The surface this nanobody covers is mostly greasy and aromatic, with a few charges around its rim. It belongs to a DUF4253 domain-containing protein from the bacterium Spirosoma. Every structure and every effect on binding described here was computed with a structure prediction model; none was measured.

Target sequence: MVYCREIYFESYPPSIEKIVERVGQRTGIKVTYLADKWLLTNPANIADFFSLYPDEANTITLLNEGEVTDLLRATLYTLLEMGGYYSEWTC

Starting nanobody: QVQLAESGGGLVQPGGSLRLSCSASGGTSDLLSMGWYRQAPGKQRELVASIVSLYGTTTNYADSVKGRFTISRDNVEKRVYLEMNNLKPEDTAVYYCNAVDVLDQYWGQGTQVTVSS

This is the structural model for those sequences.
Amino acid sequence: MVYCREIYFESYPPSIEKIVERVGQRTGIKVTYLADKWLLTNPANIADFFSLYPDEANTITLLNEGEVTDLLRATLYTLLEMGGYYSEWTC
Amino acid sequence: QVQLAESGGGLVQPGGSLRLSCSASGGTSDLLSMGWYRQAPGKQRELVASIVSLYGTTTNYADSVKGRFTISRDNVEKRVYLEMNNLKPEDTAVYYCNAVDVLDQYWGQGTQVTVSS
């Protein structure tokens, strides 16, 4: 299933490096930069992957092209813990 | 499917207090967060406060309400509260309860808060 989520922050969003660091404390993670997006992959389950990219000044966009499993869940929790919130709309 | 029901809105004078309550029912075991948004006439819906609890409890507030509003969750984590103190006319809005899981977000029908003398 494919869907898109925009995660808004009241101030500047955390860097991709900081997000990856904190997510890695919770689960395995592999990161590849390609075509202006960061592809995050769970090395223990290759069906667990998605892309992140900074979009507007205070937004990180998540594009999920794989299955919803541990890495995606951990990353969403991490973004929300860091002050992120969903917009009222989906992209 | 998660259903949300808000209560506690009303008319109050500037400087007054209100406590909003929201109960969640349905498939609530996978919720990542719950929170409150508000929408004033002619404005976009904006975050007021959120509470995130999986590895601990983390609260987030819009700058405009920090120090005046407090979000909390009861011990069973299916009800959240928004304690609103020192209310100002600019807090006038419809307040919506929000819940988020990995795939979707869910909204209540909203409760009107009006701050007017």
């Amino acid at each position: 299933m494919v869907y898109c989520r925009e995660i808004y922050f009241e101030s500047y969003p955390p860097s991709i490096e900081k997000i990856v660091e904190r997510v890695g404390q919770r689960t395995g993670i592999k990161v590849t930069y390609l075509a202006d997006k960061w592809l995050l992959t769970n090395p223990a389950n290759i069906a667990d992957f998605f892309s992140l990219y900074p979009d507007e000044a205070n937004t990180i966009t998540l594009l999920n092209e794989g299955e919803v499993t541990d890495l995606l869940r951990a990353t969403l929790y991490t973004l929300l813990e860091m002050g992120g919130y969903y917009s009222e709309w989906t992209c | 499917q998660v259903q949300l029901a808000e209560s506690g809105g009303g008319l109050v004078q500037p400087g007054g207090s209100l406590r909003l309550s929201c109960s969640a029912s349905g498939g609530t075991s996978d919720l990542l967060s719950m929170g409150w948004y508000r929408q004033a006439p002619g404005k976009q819906r904006e975050l007021v406060a959120s509470i995130v609890s999986l590895y601990g409890t983390t609260t987030n507030y819009a700058d405009s309400v920090k120090g005046r509003f407090t979000i909390s969750r009861d011990n069973v984590e299916k009800r959240v509260y928004l304690e609103m103190n020192n209310l100002k006319p600019e807090d006038t809005a419809v307040y919506y309860c929000n819940a988020v899981d990995v795939l979707d977000q869910y909204w209540g029908q909203g409760t009107q808060v009006t701050v007017s003398s």

Residues are counted sequentially along each chain, not by an antibody numbering scheme. On the target, one helix supplies R73, A74, L76, Y77, T78, L80 and E81, with R26 and T27 from another helix beside it. Strand residues Y3 and R5 lie near loop residue V68, and a second loop carries Y85, Y86, S87 and E88.

In the starting model, the binder's L32 (CDR1) and V52 (CDR2) sat against the helix around Y77 and L80, while Y55 (CDR2) covered R26. In CDR3, V102 met the helix and V68, L103 met Y3, and Q105 met Y86 and S87. From the framework, R45 formed a salt bridge with E88.

## Round 1: S33K/Y55L

The S33K/Y55L variant was predicted to show far weaker binding than the running best, which at this point was the starting design. In CDR1, S33 had made only slight contact with the target's L80. In CDR2, Y55 had rested on the target's R26. With both mutations in place, the model could not settle on a reliable placement, so no new contacts can be read. A likely problem is lysine's charge, which is a poor match for greasy L80, though the pair was never separated.

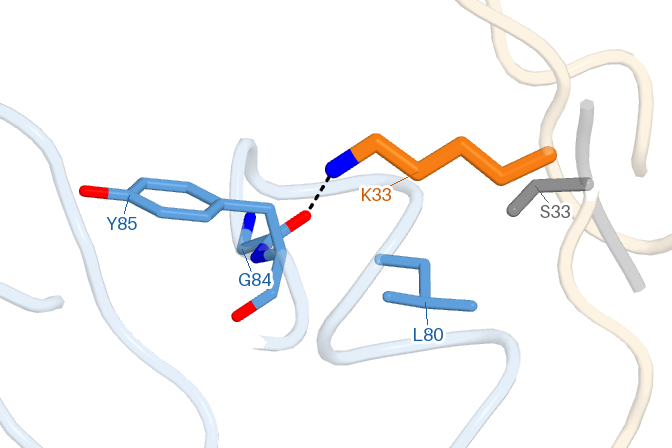
S33K in the binder near target residues L80, G84 and Y85, with the old side chain gray, the new one orange and the target blue. Only one of the repeated predictions is pictured each time, with dashes for its possible hydrogen bonds; the text counts only contacts that most of the models share.

## Round 2: L32Y/L54V/Y55L

Had L32Y/L54V/Y55L gone ahead, the running best would have remained much the better binder of the target, by the model's reckoning. Here L32 had been nestled among the target's L76, Y77 and L80, L54 had leaned on Y77, and Y55 had covered R26. The triple mutant gave no dependable pose to compare. Tyrosine is bulkier than leucine and carries a polar hydroxyl, so it may not have suited L32's greasy site. The two CDR2 mutations could equally have contributed.

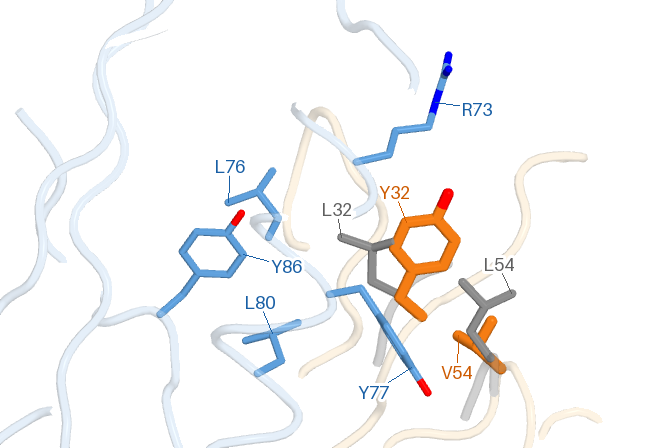
L32Y and L54V in the binder, with target residues R73, L76, Y77, L80 and Y86.

## Round 3: S33A/L103V/D104N

The binder with S33A/L103V/D104N underperformed the running best by a wide margin in the prediction. Before the change, CDR3 residue L103 touched the target's Y3, and its backbone hydrogen-bonded to R5. Neighboring D104 only grazed R5 and Y86, and S33 only grazed L80. The variant's own interface was too uncertain to interpret. Valine is smaller than leucine and may have filled the space by Y3 less well, but three simultaneous mutations leave the cause open.

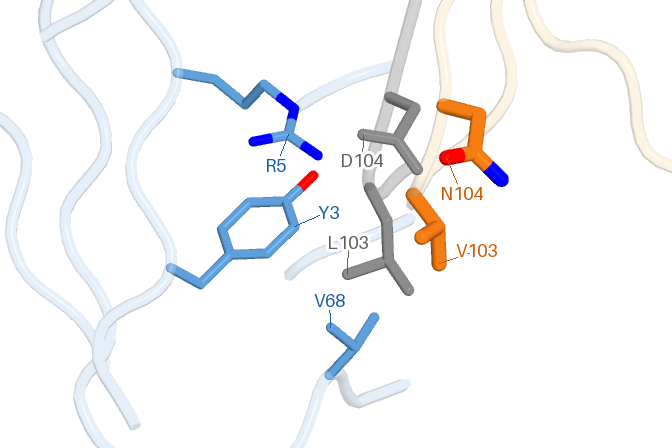
L103V and D104N in the binder's CDR3, with target residues Y3, R5 and V68.

## Round 4: S53G/L103F

For the S53G/L103F mutation, the binding call was improved relative to the running best, again as a prediction. F103 kept its backbone hydrogen bond to the target's R5 but swapped L103's contact with Y3 for one with V68. G53 stayed at the edge of Y77, much as S53 had. There were costs: Y55 came away from R26, V102 from L76, and framework Y37 moved from Y85 to Y86. Phenylalanine's larger hydrophobic surface may have paid for these losses, though S53G shares any credit. Both mutations were carried forward.

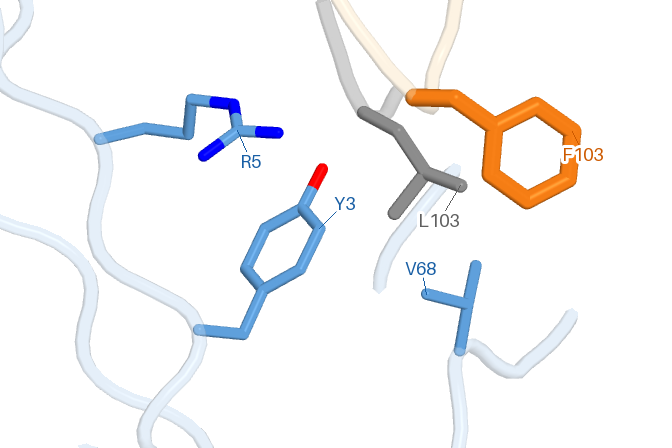
L103F in the binder's CDR3, with target residues Y3, R5 and V68.

## Round 5: L54W/G56I

Honestly, the L54W/G56I mutant looked like a large step backward in the model. L54 had made a light contact with the target's Y77, and G56 had touched nothing consistently. After the change, W54 found no lasting partner on the target, and I56 managed only a slight contact with Y77. A big aromatic side chain helps only if it lands on something, and this one apparently did not. The running best kept L54 and G56.

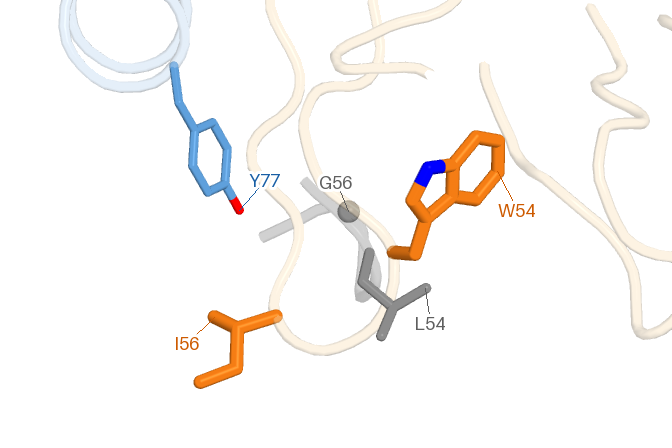
L54W and G56I in the binder's CDR2, with target residue Y77.

## Round 6: G53N/L54W/G56I

Owing to G53N/L54W/G56I, the complex was predicted to strengthen. W54 now lay across the target's R26, T27, A74, Y77, T78 and E81, where L54 had only brushed Y77. I56 lightly met R26 and E81, Y55 regained R26, and Y37 regained Y85. N53 itself still did little more than graze Y77. The only difference from the previous round was N53 in place of G53, so that residue made the tryptophan and isoleucine workable. Glycine is unusually flexible, and asparagine may have steadied the loop. All three mutations joined the running best.

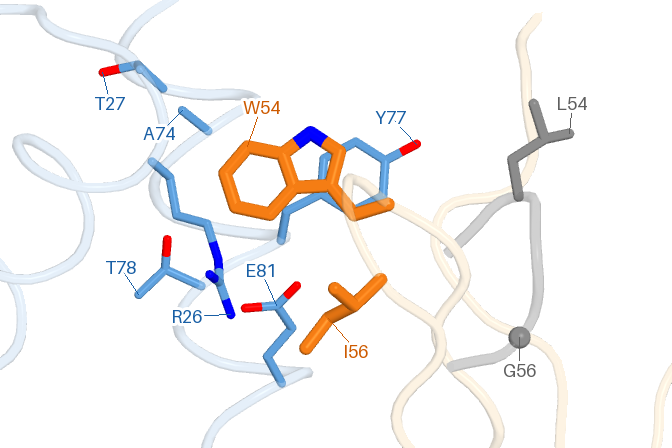
G53N/L54W/G56I shown at L54W and G56I, with the old binder laid onto the new pose and target residues R26, T27, A74, Y77, T78 and E81.

## Round 7: F103Y/Q105M

The F103Y/Q105M variant was expected to show weaker binding than the running best. Y103 kept both of F103's contacts, with the target's V68 and, through its backbone, R5. M105 still touched Y86 and S87 but lost the hydrogen bond that Q105's side chain had made to the backbone of S87. Elsewhere, N60 lost a similar bond to L80 and Y37 left Y85, while Y55 and I56 gained backbone bonds to E81. Methionine cannot replace glutamine's hydrogen bonding, which may explain part of the drop.

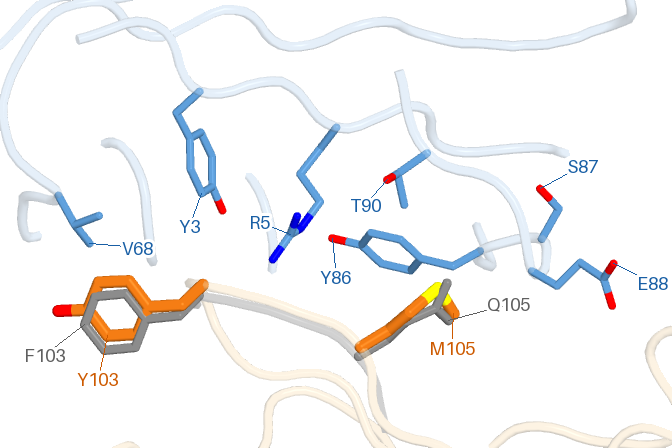
F103Y and Q105M in the binder's CDR3, with target residues Y3, R5, V68, Y86, S87, E88 and T90.

## Round 8: S33P/V100I

Had S33P/V100I gone ahead, the running best would have been the better binder of the target, according to the prediction. P33 did gain contact with the target's Y77 and L80, but its neighbor L32 lost L76, Y77 and L80 altogether. I100 stayed against Y86, as V100 had. F103 also picked up Y3, and V102 gained a backbone hydrogen bond to Y86, yet the total still fell short. Proline is rigid, so it may have bent CDR1 in a way that dislodged L32.

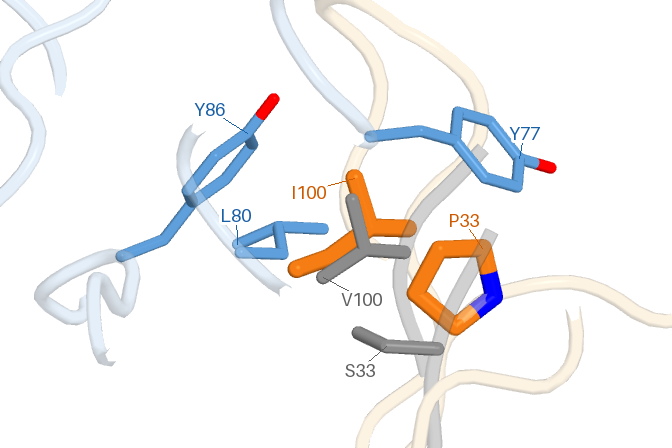
S33P and V100I in the binder, with target residues Y77, L80 and Y86.

## Round 9: W54K/I56Y/D104W

The binder with W54K/I56Y/D104W was predicted to underperform the running best by a large margin. W54 had been covering the target from R26 and T27 across to A74, Y77, T78 and E81. I56 had lightly met R26 and E81, and D104 had skimmed R5. No trustworthy arrangement emerged for the mutant. Lysine lacks tryptophan's broad aromatic surface, which is a plausible source of trouble, but the other two replacements were also drastic.

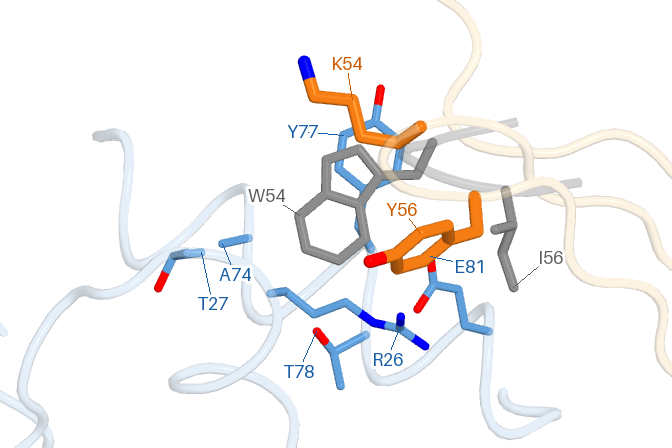
W54K and I56Y in the binder's CDR2, with target residues R26, T27, A74, Y77, T78 and E81.

## Round 10: S33L/V100R/D104E

For S33L/V100R/D104E, the computed binding call was strongly weakened relative to the running best. V100 had been a small greasy contact for the target's Y86, while S33 and D104 had sat at the margins of L80 and R5. The model again offered no firm pose for the new side chains. Arginine is long and charged where valine was compact and hydrophobic, which may have upset the fit at Y86. The result cannot be pinned on that mutation alone.

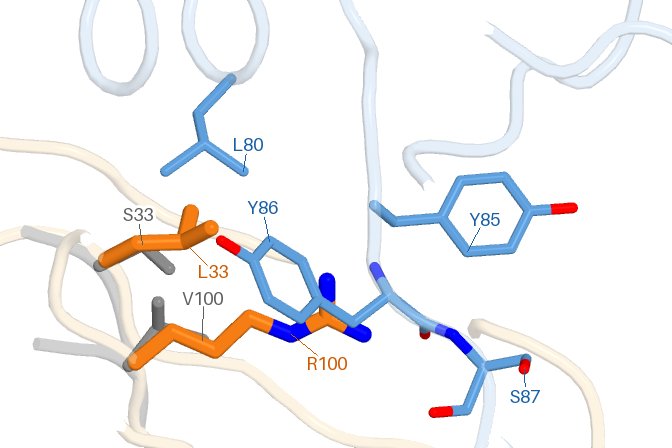
S33L and V100R in the binder, laid onto the earlier design's pose, with target residues L80, Y85, Y86 and S87.

## Round 11: Y55I/D104N

Honestly, the Y55I/D104N mutant looked like an improvement in the prediction. I55 still covered the target's R26, as Y55 had, and N104 lightly touched both R5 and Y86, where D104 had reached only R5. In CDR3, the backbones of D101 and V102 gained hydrogen bonds to Y86, and V102 met Y3. In exchange, Y37 lost its contacts with Y86, and R45 touched E88 less closely. The added CDR3 contacts are the likeliest source of the gain, but they don't show which mutation brought it. Both entered the running best.

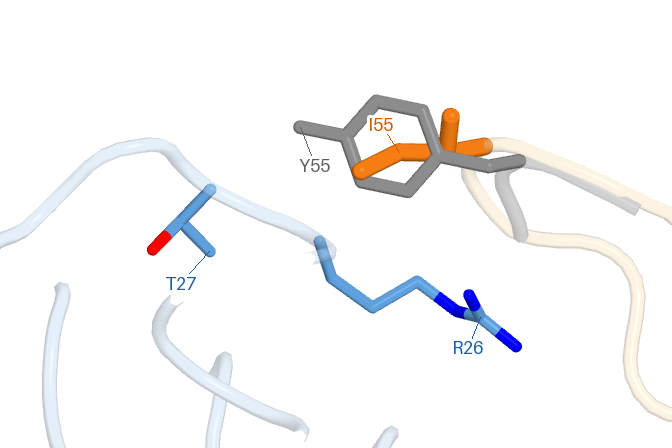
Y55I in the binder's CDR2, with target residues R26 and T27.

## Round 12: L32V/V102I

Owing to L32V/V102I, the complex was predicted to weaken greatly. V32 held on to the target's Y77 but lost L76 and L80, both of which L32 had reached. I102 kept its contacts with Y3, V68, R73 and L76, yet its backbone gave up the hydrogen bond to Y86. V52 also came away from Y77. Valine is shorter than leucine, which probably explains the thinner contact at position 32. How much each mutation cost remains unknown.

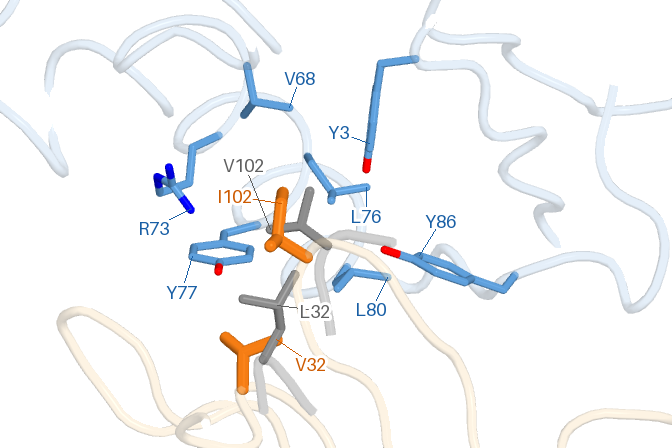
L32V and V102I in the binder, with target residues Y3, V68, R73, L76, Y77, L80 and Y86.

## Round 13: L32I/I55F/Q105R

The L32I/I55F/Q105R variant was predicted to show far weaker binding than the running best. It altered three working contacts at once: L32 with the target's L76, Y77 and L80, I55 with R26, and Q105 with Y86 and S87. The mutant's placement was too uncertain to show what replaced them. Isoleucine is as greasy as leucine but shaped differently, so a close fit at position 32 may have been spoiled. The other two mutations remain equally open suspects.

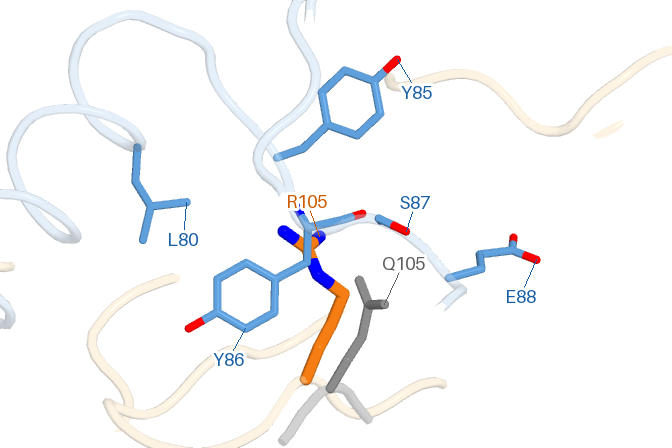
Q105R in the binder's CDR3, laid onto the earlier design's pose, with target residues L80, Y85, Y86, S87 and E88.

## Round 14: W54L/I56G

Had W54L/I56G gone ahead, the running best would have stayed by far the better predicted binder of the target. L54 still reached R26, Y77 and E81 but no longer T27 or A74. G56 lost the contact I56 had made with R26, and the unchanged I55 let go of R26 too. Both mutations removed hydrophobic surface from the same stretch of CDR2, which probably accounts for much of the fall.

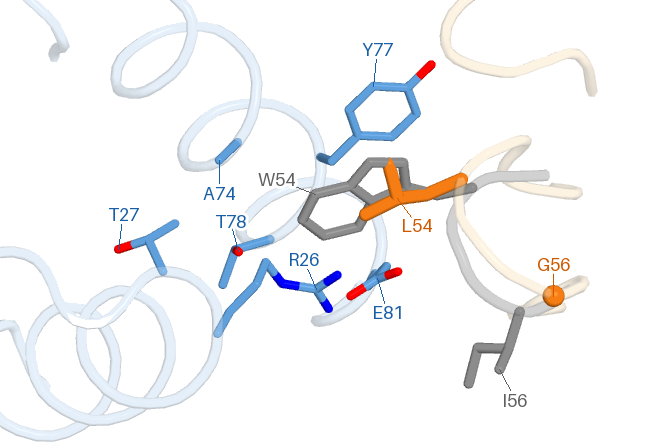
W54L and I56G in the binder's CDR2, with target residues R26, T27, A74, Y77, T78 and E81.

## Round 15: D101E/F103T

The binder with D101E/F103T underperformed the running best in the prediction. E101 kept the backbone hydrogen bond to the target's Y86 that D101 had made. T103 likewise kept the backbone bond to R5, but F103's contacts with Y3 and V68 disappeared. Threonine is smaller and more polar than phenylalanine, so the loss of greasy contact there is the likelier reason, though D101E was not tested separately.

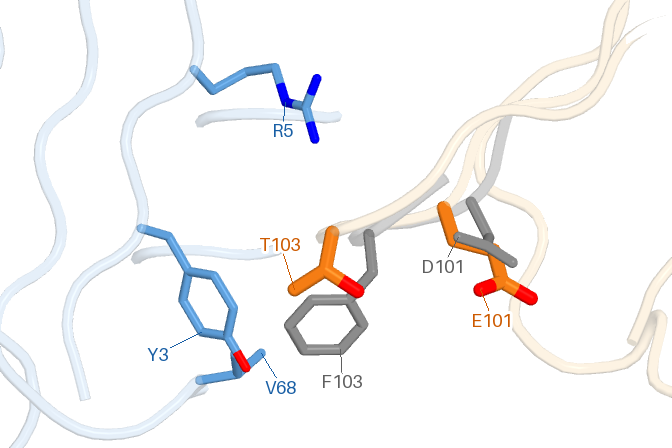
D101E and F103T in the binder's CDR3, with target residues Y3, R5 and V68.

## Round 16: S33M/V52M/N104Q

For S33M/V52M/N104Q, the predicted binding call was severely weakened relative to the running best. V52 had been in contact with the target's Y77, L80 and E81, beside S33's faint touch on L80. N104 had lightly met R5 and Y86. No settled interface came out of the calculation. Two longer methionines near L80 may have crowded the site, but N104Q cannot be excluded as a cause.

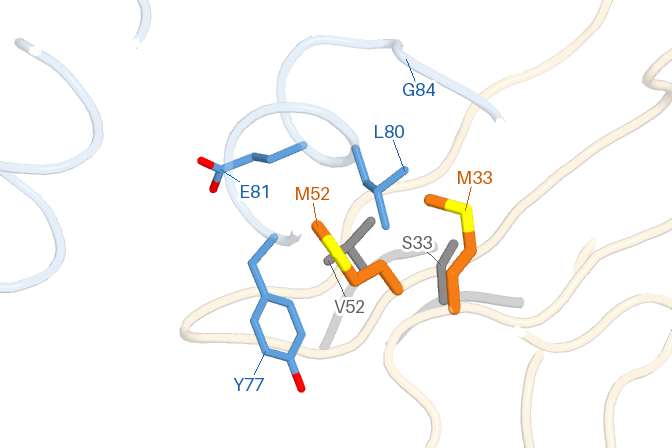
S33M and V52M in the binder, with target residues Y77, L80, E81 and G84.

## The final design

The overall best was the design from round 11, which carries S53N/L54W/Y55I/G56I/L103F/D104N relative to the start. It was predicted to bind far better than the starting nanobody.

Final nanobody: QVQLAESGGGLVQPGGSLRLSCSASGGTSDLLSMGWYRQAPGKQRELVASIVNWIITTTNYADSVKGRFTISRDNVEKRVYLEMNNLKPEDTAVYYCNAVDVFNQYWGQGTQVTVSS

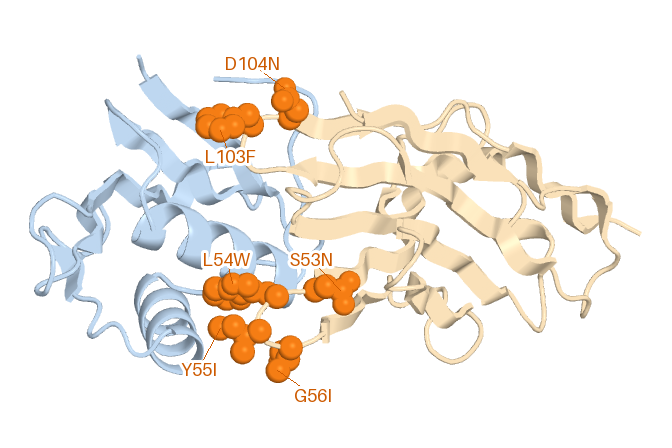
The whole final complex, with the target pale blue, the binder pale orange and the side chains that differ from the start as orange spheres.

## What this target wants from a binder

The predictions favor a greasy CDR2 lying across R26 and the helix around Y77. Tryptophan at 54 is the centerpiece; lysine and leucine there fared much worse, each alongside other changes. It also needs the right neighbor, since it worked beside N53 and not beside G53. Isoleucine at 55 and 56 completes the patch over R26.

In CDR1, leucine at 32 suits the pocket formed by L76, Y77 and L80. Tyrosine, valine and isoleucine all appeared in losing combinations. Serine at 33 is best left alone, as none of its five replacements appeared in a winning design, though none was tested by itself.

In CDR3, the predictions favor phenylalanine at 103, facing Y3 and V68, over smaller or more polar side chains. Glutamine at 105 offers a hydrogen bond to S87 that methionine lost. Compact hydrophobic residues at 52, 100 and 102 fit their surroundings. Asparagine at 104 is acceptable, but its own contribution is unclear, because it appeared in both a losing and a winning combination. The salt bridge from R45 to E88 was never tested and seems worth keeping.

What to avoid, on this evidence, is charge or extra bulk against the greasy helix, and trimming the large side chains at 54 and 103.